# Minibinder variants against a Liberibacter tyrosyl-tRNA synthetase

The target is the Liberibacter protein annotated as mitochondrial tyrosyl-tRNA synthetase, possibly a single domain of it.

Target sequence: MEKEVKNSLNWKVIGRRFRELRKQHNYDQSELIDLSKQTGGAISQYELGVTPASSNYALFLRNEFGASFDWLYDGVEVKIKSSDRLKKRIINPIEIGERIKKVRKEEGMTLKEFGEWVGLPISTISTYERGISAPEIKTALKIKRALGKPLDWIYFGDEPIVPKKNRLRSNKIKSNQIKSNQSSPESKRKSRL

Starting minibinder, 63 residues: MLEGLSPEEREYVRVMWDAYRRLGFQEGNAEARQRMATAGVPLHERIRVFRAFVAELEEALAQ

Predicted structure:
């Protein structure tokens, strides 16, 4: 990073969400050390943003308190189907890679096109799709923003609950696409130009 | 592209060009993607816009 840091993670803001979750469940930091297999002081460092909160600790909080990675790392509430939310999960690079590859294949994209779309090198995408390593949180957020898939789906395959009341917006978009050259009579686009 | 873009999709291609000129390819793509996502544009349509933009960019660079 040399001139823009807009997409940098704010570990202080993230840490505050970790702290709030712990407090909501009435635990002291010391009570969680052995349960979460953290070293002494690590939870305090995560909550203050001194150390980036690890995905292993976030996984513990997800499994025990039902917190989503989307809330912890991105601050967005994502409703997850109860059957998925109740499952204890692990971070499995092979399954993560299979989900990423499936979306790429469903959209008919080559590795080159997908890397350009997401903002990652071809070799990085290939490494994830082959299950060699799981994405770091910063990288997973790039994938989330590019694909519109929640972090919990990327990491665990948890299925989001899609609101049924978005029919009007979905119909508008579908109508635009069906009427290939005149699908939107009046654009509601925001201009930032 | 095999099929024509809607007027809304063509406007998003212009958005991608403006973002590219201001921010470069990667940051421009990220900004334009976010605008389409906020407007509720489905992923498939965002990719159609992206492909059209990349095709135009590649053609311009070949000049």
């Amino acid at each position: 990073m040399e001139k823009e840091v807009k997409n940098s993670l704010n570990w202080k803001v993230i840490g505050r969400r970790f702290r709030e979750l712990r407090k909501q469940h009435n635990y002291d930091q010391s009570e969680l050390i052995d349960l979460s297999k953290q070293t002494g002081g690590a939870i305090s460092q995560y909550e203050l943003g001194v150390t980036p909160a690890s995905s292993n600790y976030a996984l513990f909080l997800r499994n025990e308190f039902g917190a989503s990675f989307d809330w912890l790392y991105d601050g967005v509430e994502v409703k997850i189907k109860s059957s998925d939310r109740l499952k204890k999960r692990i971070i499995n690079p092979i399954e993560i890679g299979e989900r990423i590859k499936k979306v790429r294949k469903e959209e008919g994209m080559t590795l080159k096109e997908f890397g350009e779309w997401v903002g990652l090198p071809i070799s990085t995408i290939s490494t994830y799709e082959r299950g060699i390593s799981a994405p770091e949180i910063k990288t997973a957020l790039k994938i989330k923003r590019a694909l519109g898939k929640p972090l919990d789906w990327i990491y665990f395959g948890d299925e989001p609950i899609v609101p049924k009341k978005n029919r009007l917006r979905s119909n508008k978009i579908k109508s635009n696409q069906i009427k290939s050259n005149q699908s939107s009579p009046e654009s509601k686009r925001k201009s930032r130009l | 592209m095999l099929e024509g873009l809607s007027p809304e999709e063509r406007e998003y291609v212009r958005v991608m060009w403006d973002a590219y000129r201001r921010l470069g390819f990667q940051e421009g793509n990220a900004e334009a993607r976010q605008r389409m996502a906020t407007a509720g544009v489905p992923l498939h349509e965002r990719i159609r816009v992206f492909r059209a933009f990349v095709a135009e960019l590649e053609e311009a660079l070949a000049q």

The site is a mostly helical patch where target W117, M109, A146 and L147 offer nonpolar surface beside the acidic E107, E113 and E116. The binder meets it with its second and third helices. All structures and binding effects described here are computed, and none is measured. Each design mutates the baseline, meaning the best binder up to that point.

## E27R

Binder E27, in helix 2, has no consistent contact with the target. With arginine here, predicted affinity is lower, and the starting design remains the baseline. R27 only grazes target E4 and the binder shifts position, which does not clearly explain the loss.

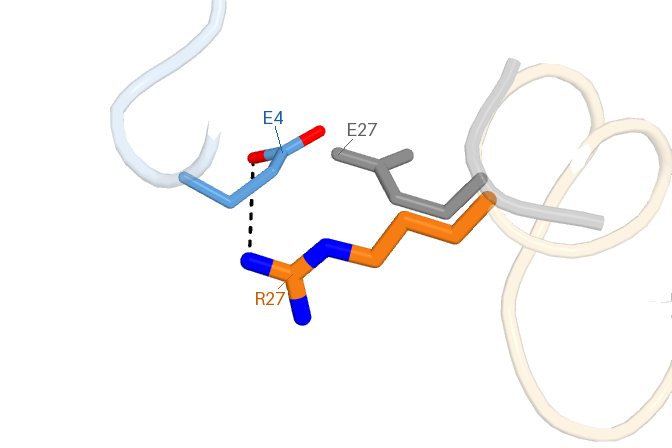
E27R beside target E4, with the old side chain in gray, the new one in orange and target residues in blue. In every panel, a dashed line is a polar contact in that particular model; the discussion ignores those that don't recur across predictions.

## R33K, R46K and R51K

Binder R33, in helix 2, hydrogen-bonds to the backbone of target W117 and rests against W117 and A146. In helix 3, R46 also lies against target W117, while R51 bonds to the backbone of target G108 and forms a salt bridge with target E113.

The triple lysine design scores far below the baseline and is dropped. It has no reliable modelled placement on the target. Lysine keeps the charge, so arginine's reach or flat, hydrogen-bonding head probably matters at one or more of these positions.

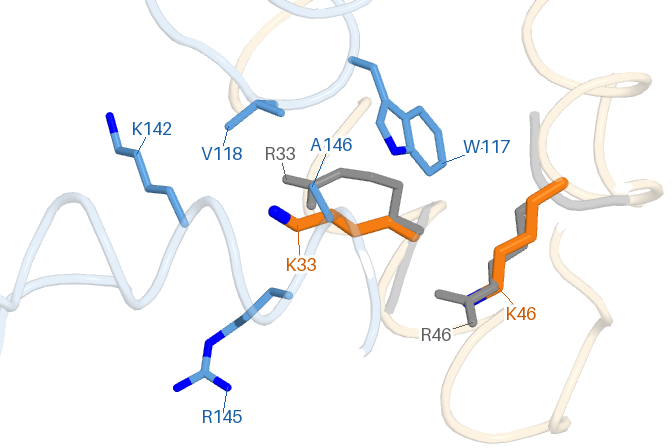
R33K and R46K overlaid on the baseline pose, near target W117, R145 and A146.

## T38D

Binder T38 sits in helix 2 without a lasting target partner. Aspartate raises predicted affinity, and T38D enters the baseline. The binder repositions, but D38 finds no partner either, so direct contacts do not account for the gain.

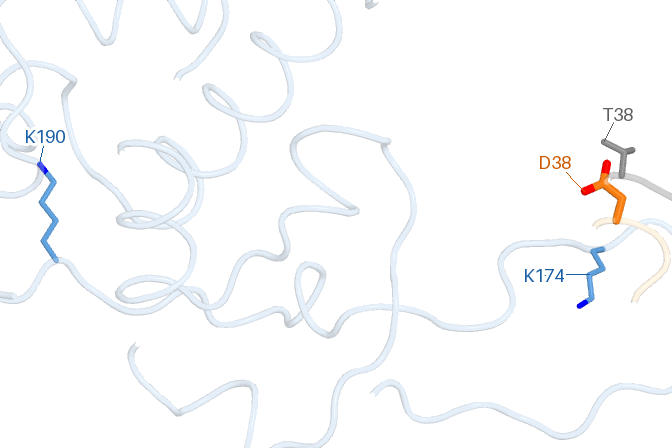
T38D with target K174 and K190.

## E8D, R33L and Q34L

Binder E8, in helix 1, is off the interface. In helix 2, R33 engages target W117 and A146, and Q34 just brushes target R145. Predicted affinity is much lower with the three mutations, so the baseline stands. The binding mode becomes uncertain. Loss of the R33 hydrogen bond is a plausible cause, though this design alone cannot separate the mutations.

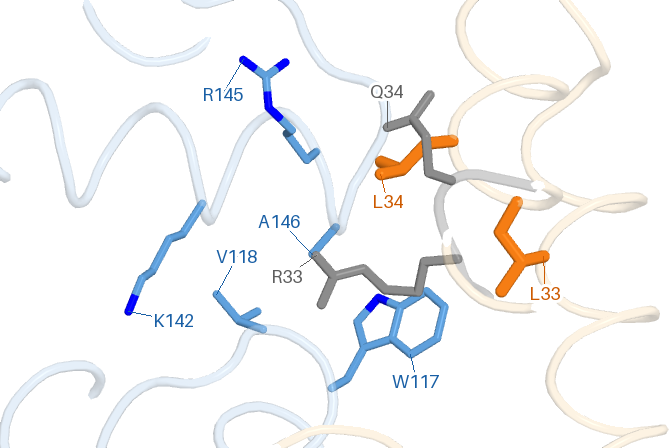
R33L and Q34L superimposed on the baseline pose, with target W117, R145 and A146.

## F25L and E58W

Binder F25, in helix 2, leans on target E116. E58, in helix 3, pairs with target K112 but also lies near the like charge of target E116. The design scores far below the baseline and is set aside. No dependable complex emerges. Removing the aromatic ring at 25 or adding a bulky one at 58 could be responsible.

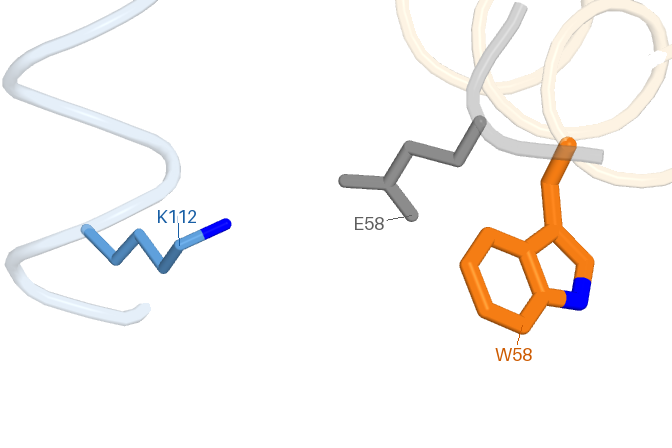
E58W with target K112.

## R33L

Here the only mutation is at binder R33, which bonds to the backbone of target W117 and covers W117 and A146. Predicted affinity is far lower, and arginine stays. The binder can no longer be placed with confidence. Leucine offers nonpolar surface but is shorter and has no side-chain donor, suggesting that this position needs reach and the backbone hydrogen bond.

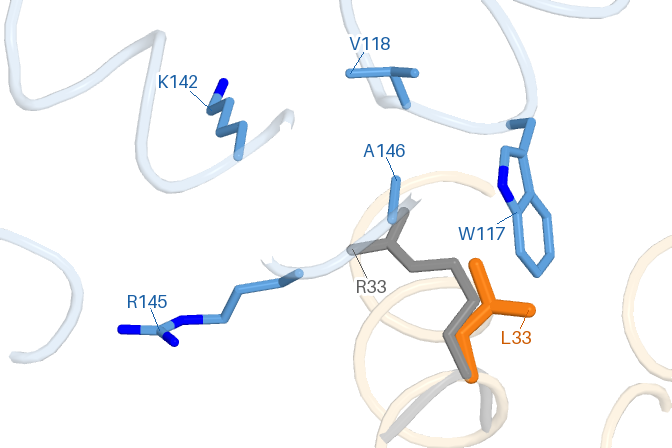
R33L overlaid on the baseline pose, near target W117, V118 and A146.

## R33H and L43N

Histidine replaces binder R33 at target W117 and A146, while asparagine replaces L43, a helix 3 residue nestled among target E107, W117 and L147. The pair scores far below the baseline and is not kept. Its position on the target is unresolved. Histidine may fall short of the backbone, and asparagine probably suits the nonpolar contacts poorly, but their shares are unknown.

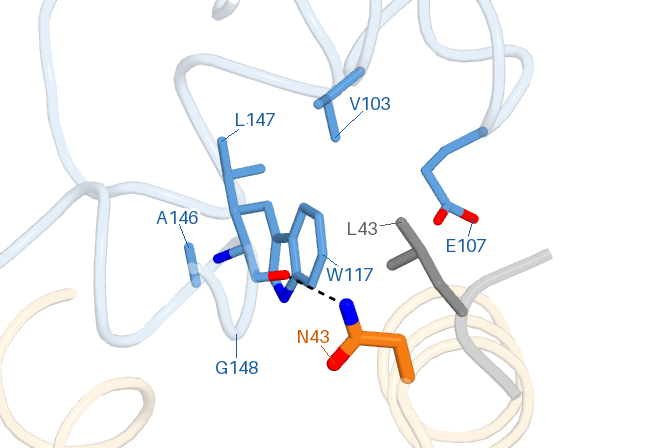
L43N among target V103, E107, W117 and L147.

## P42V and I47W

Binder P42 is a loop residue with no regular target contact, while I47, in helix 3, fits against target E107, M109 and W117. Predicted affinity is much lower, leaving the baseline unchanged. There is no trustworthy pose to inspect. Tryptophan may be too large for the space at 47, or losing proline may loosen the loop before helix 3.

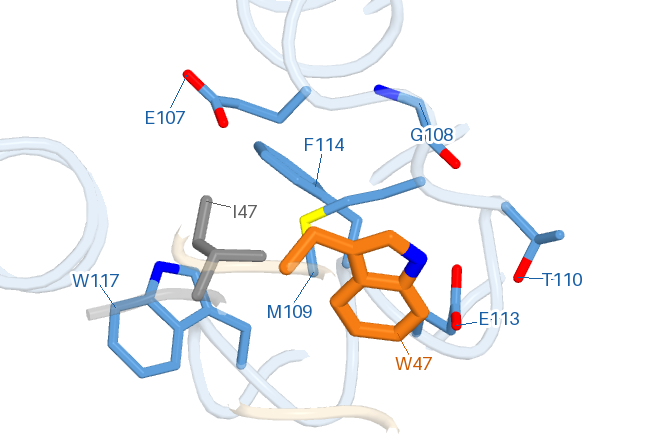
I47W superimposed on the baseline pose, with target E107, M109 and W117.

## N29V and A30E

In binder helix 2, N29 makes only glancing contact with target E116, and A30 has no steady partner. This design scores above the baseline, and both mutations carry forward.

V29 now sits against target W117, while E30 stays unengaged. The binder shifts, and its E58 is no longer close to target E116. Added nonpolar cover for the tryptophan and reduced charge repulsion could both help, although neither mutation is tested alone.

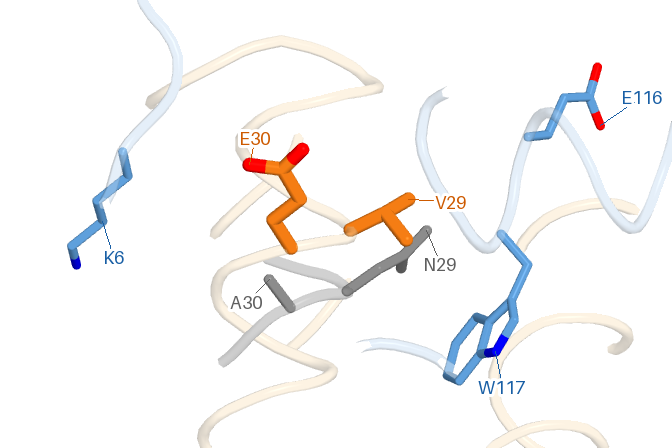
N29V and A30E with target K6, E116 and W117.

## H44R, R46A and E58V

All three positions lie in binder helix 3. In the current baseline, H44 skims target E107, R46 lies against target W117, and E58 forms a salt bridge with target K112. Predicted affinity is higher, and the three mutations join the baseline.

R44 makes a salt bridge with target E107, A46 still contacts target W117, and V58 gives up the link to target K112. The new charge pair is a likely contributor, though it is not isolated. In this combination, both the long side chain at 46 and the salt bridge at 58 are dispensable.

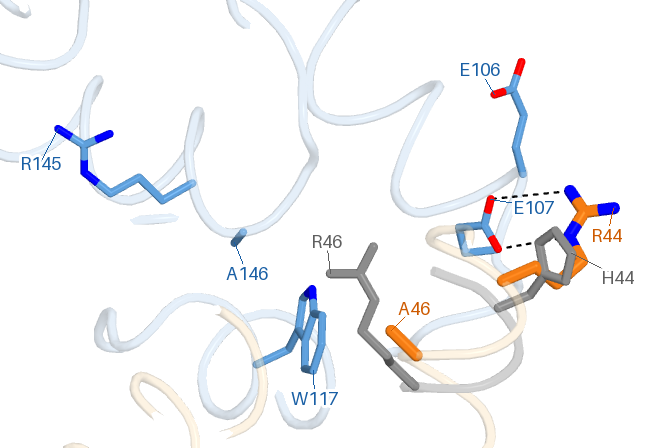
H44R and R46A with target E106, E107 and W117.

## L43Q and E45Q

Binder L43 contacts target E107, W117 and L147, whereas E45, also in helix 3, has no persistent contact. With glutamine at both positions, the design scores below the baseline and is dropped. Q43 retains only target L147, so the loss plausibly reflects poorer packing by a polar side chain.

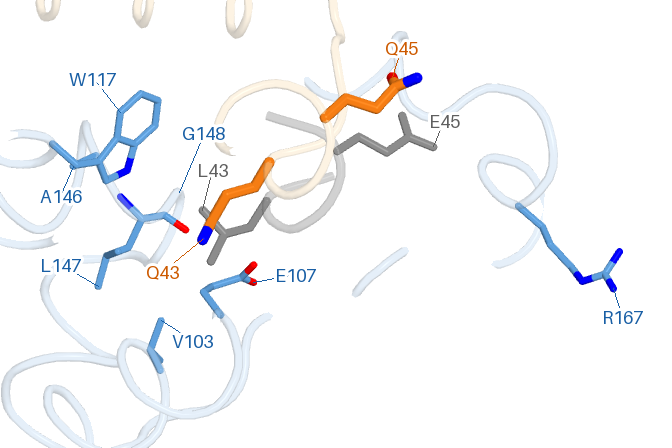
L43Q and E45Q with target E107, W117, L147 and R167.

## A39D and L43Q

Glutamine again replaces binder L43 at target E107, W117 and L147, this time alongside a mutation at A39, a helix 2 residue outside the interface. Predicted affinity is far lower than for the baseline, which is retained.

Q43 touches target L147 and hydrogen-bonds to the backbone of target G148, but binder R44 loses its salt bridge with target E107. D39 gains no partner. The new bond apparently cannot repay the lost contacts, and D39 may also cost something indirectly.

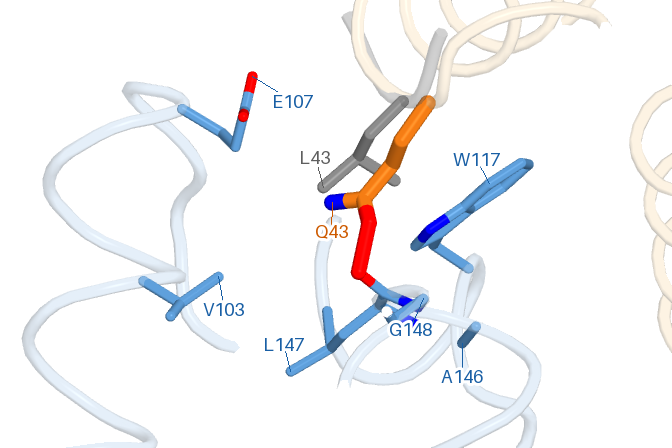
L43Q with target E107, W117, L147 and G148.

## E27K

Binder E27 still has no regular target partner in helix 2. With lysine, predicted affinity is about the same, and the baseline keeps glutamate. K27 forms no lasting contact either, consistent with a position outside the interface.

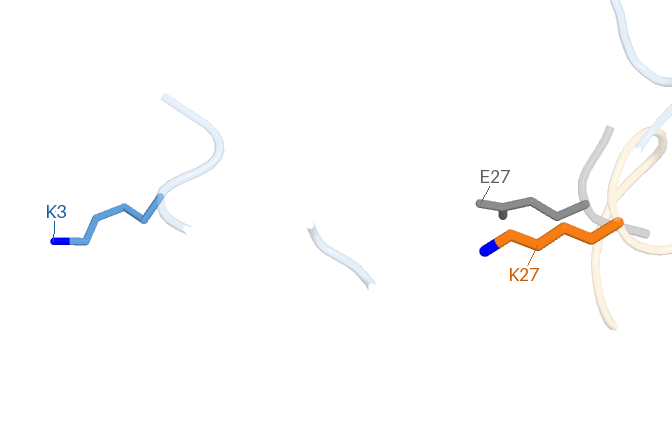
E27K with target K3.

## I47R and F50L

These residues sit one turn apart in binder helix 3. Both contact target M109 and W117, with I47 also reaching target E107 and F50 reaching target E116. The design scores far below the baseline and is discarded. No convincing bound arrangement is found. A charge at 47 and a smaller side chain at 50 may each disrupt the nonpolar center of the interface.

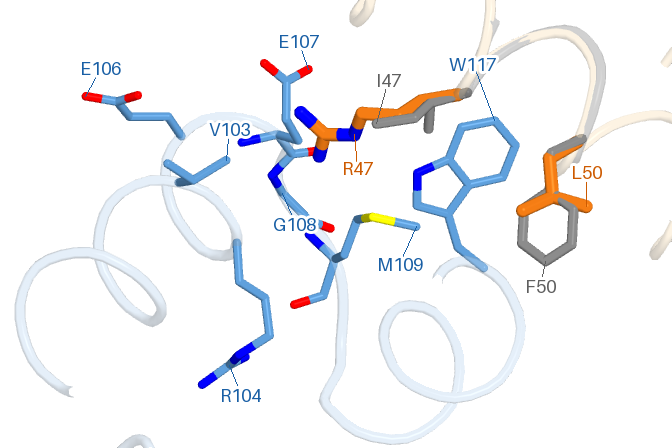
I47R and F50L overlaid on the baseline pose, with target E107, M109 and W117.

## Q26A, D38E and F50W

In binder helix 2, Q26 rests on target G119 and D38 has no stable contact. F50, in helix 3, spans target M109, E116 and W117. Predicted affinity is lower, so none of these mutations is kept.

A26 loses target G119, E38 remains unengaged, and W50 keeps the phenylalanine's partners while adding target E113. The binder shifts, perhaps to accommodate the larger ring, but any of the three mutations could contribute to the loss.

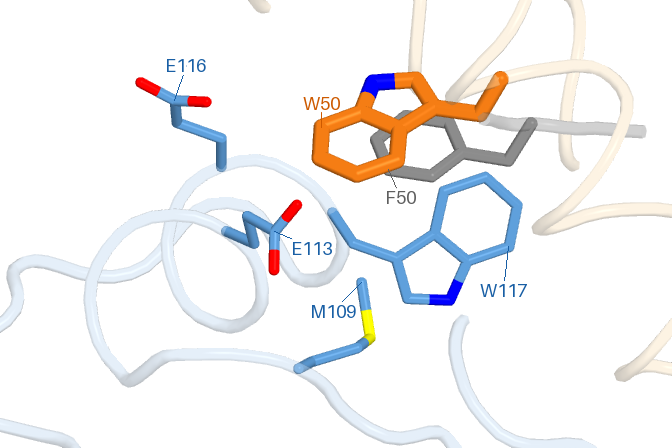
F50W with target M109, E113, E116 and W117.

## The final design

The best design combines N29V, A30E, T38D, H44R, R46A and E58V. Its predicted affinity is far higher than that of the starting binder, and its interface is modelled with confidence.

Final sequence: MLEGLSPEEREYVRVMWDAYRRLGFQEGVEEARQRMADAGVPLREAIRVFRAFVAELVEALAQ

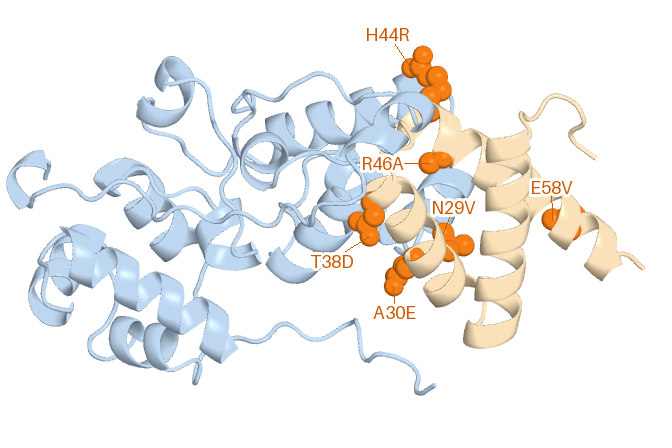
The final complex, with the target in pale blue, the binder in pale orange and side chains that differ from the start as orange spheres.

## What this target wants from a binder

The predictions favor nonpolar cover for target W117 and its neighbors M109 and L147. On the binder, that means valine at 29, leucine at 43, isoleucine at 47 and phenylalanine at 50, with alanine sufficient at 46. Binder F25 and Q26 extend the contact to target E116 and G119.

Around this center, the predictions favor arginines. Binder R33, bonded to the backbone of target W117, has the clearest support because replacing it alone is very costly. Binder R44 pairs with target E107, and binder R51 pairs with target E113 while bonding to the backbone of target E107 and G108. Evidence for these two, as for the nonpolar positions, comes from combined mutations.

Away from the interface, aspartate is favored over threonine at binder position 38 for reasons the contacts do not reveal, and a positive charge at 27 brings no predicted gain. The lower-scoring designs argue against shortening binder R33, making 43 polar, placing bulk or charge at 47, resizing F50, or combining F25L with E58W.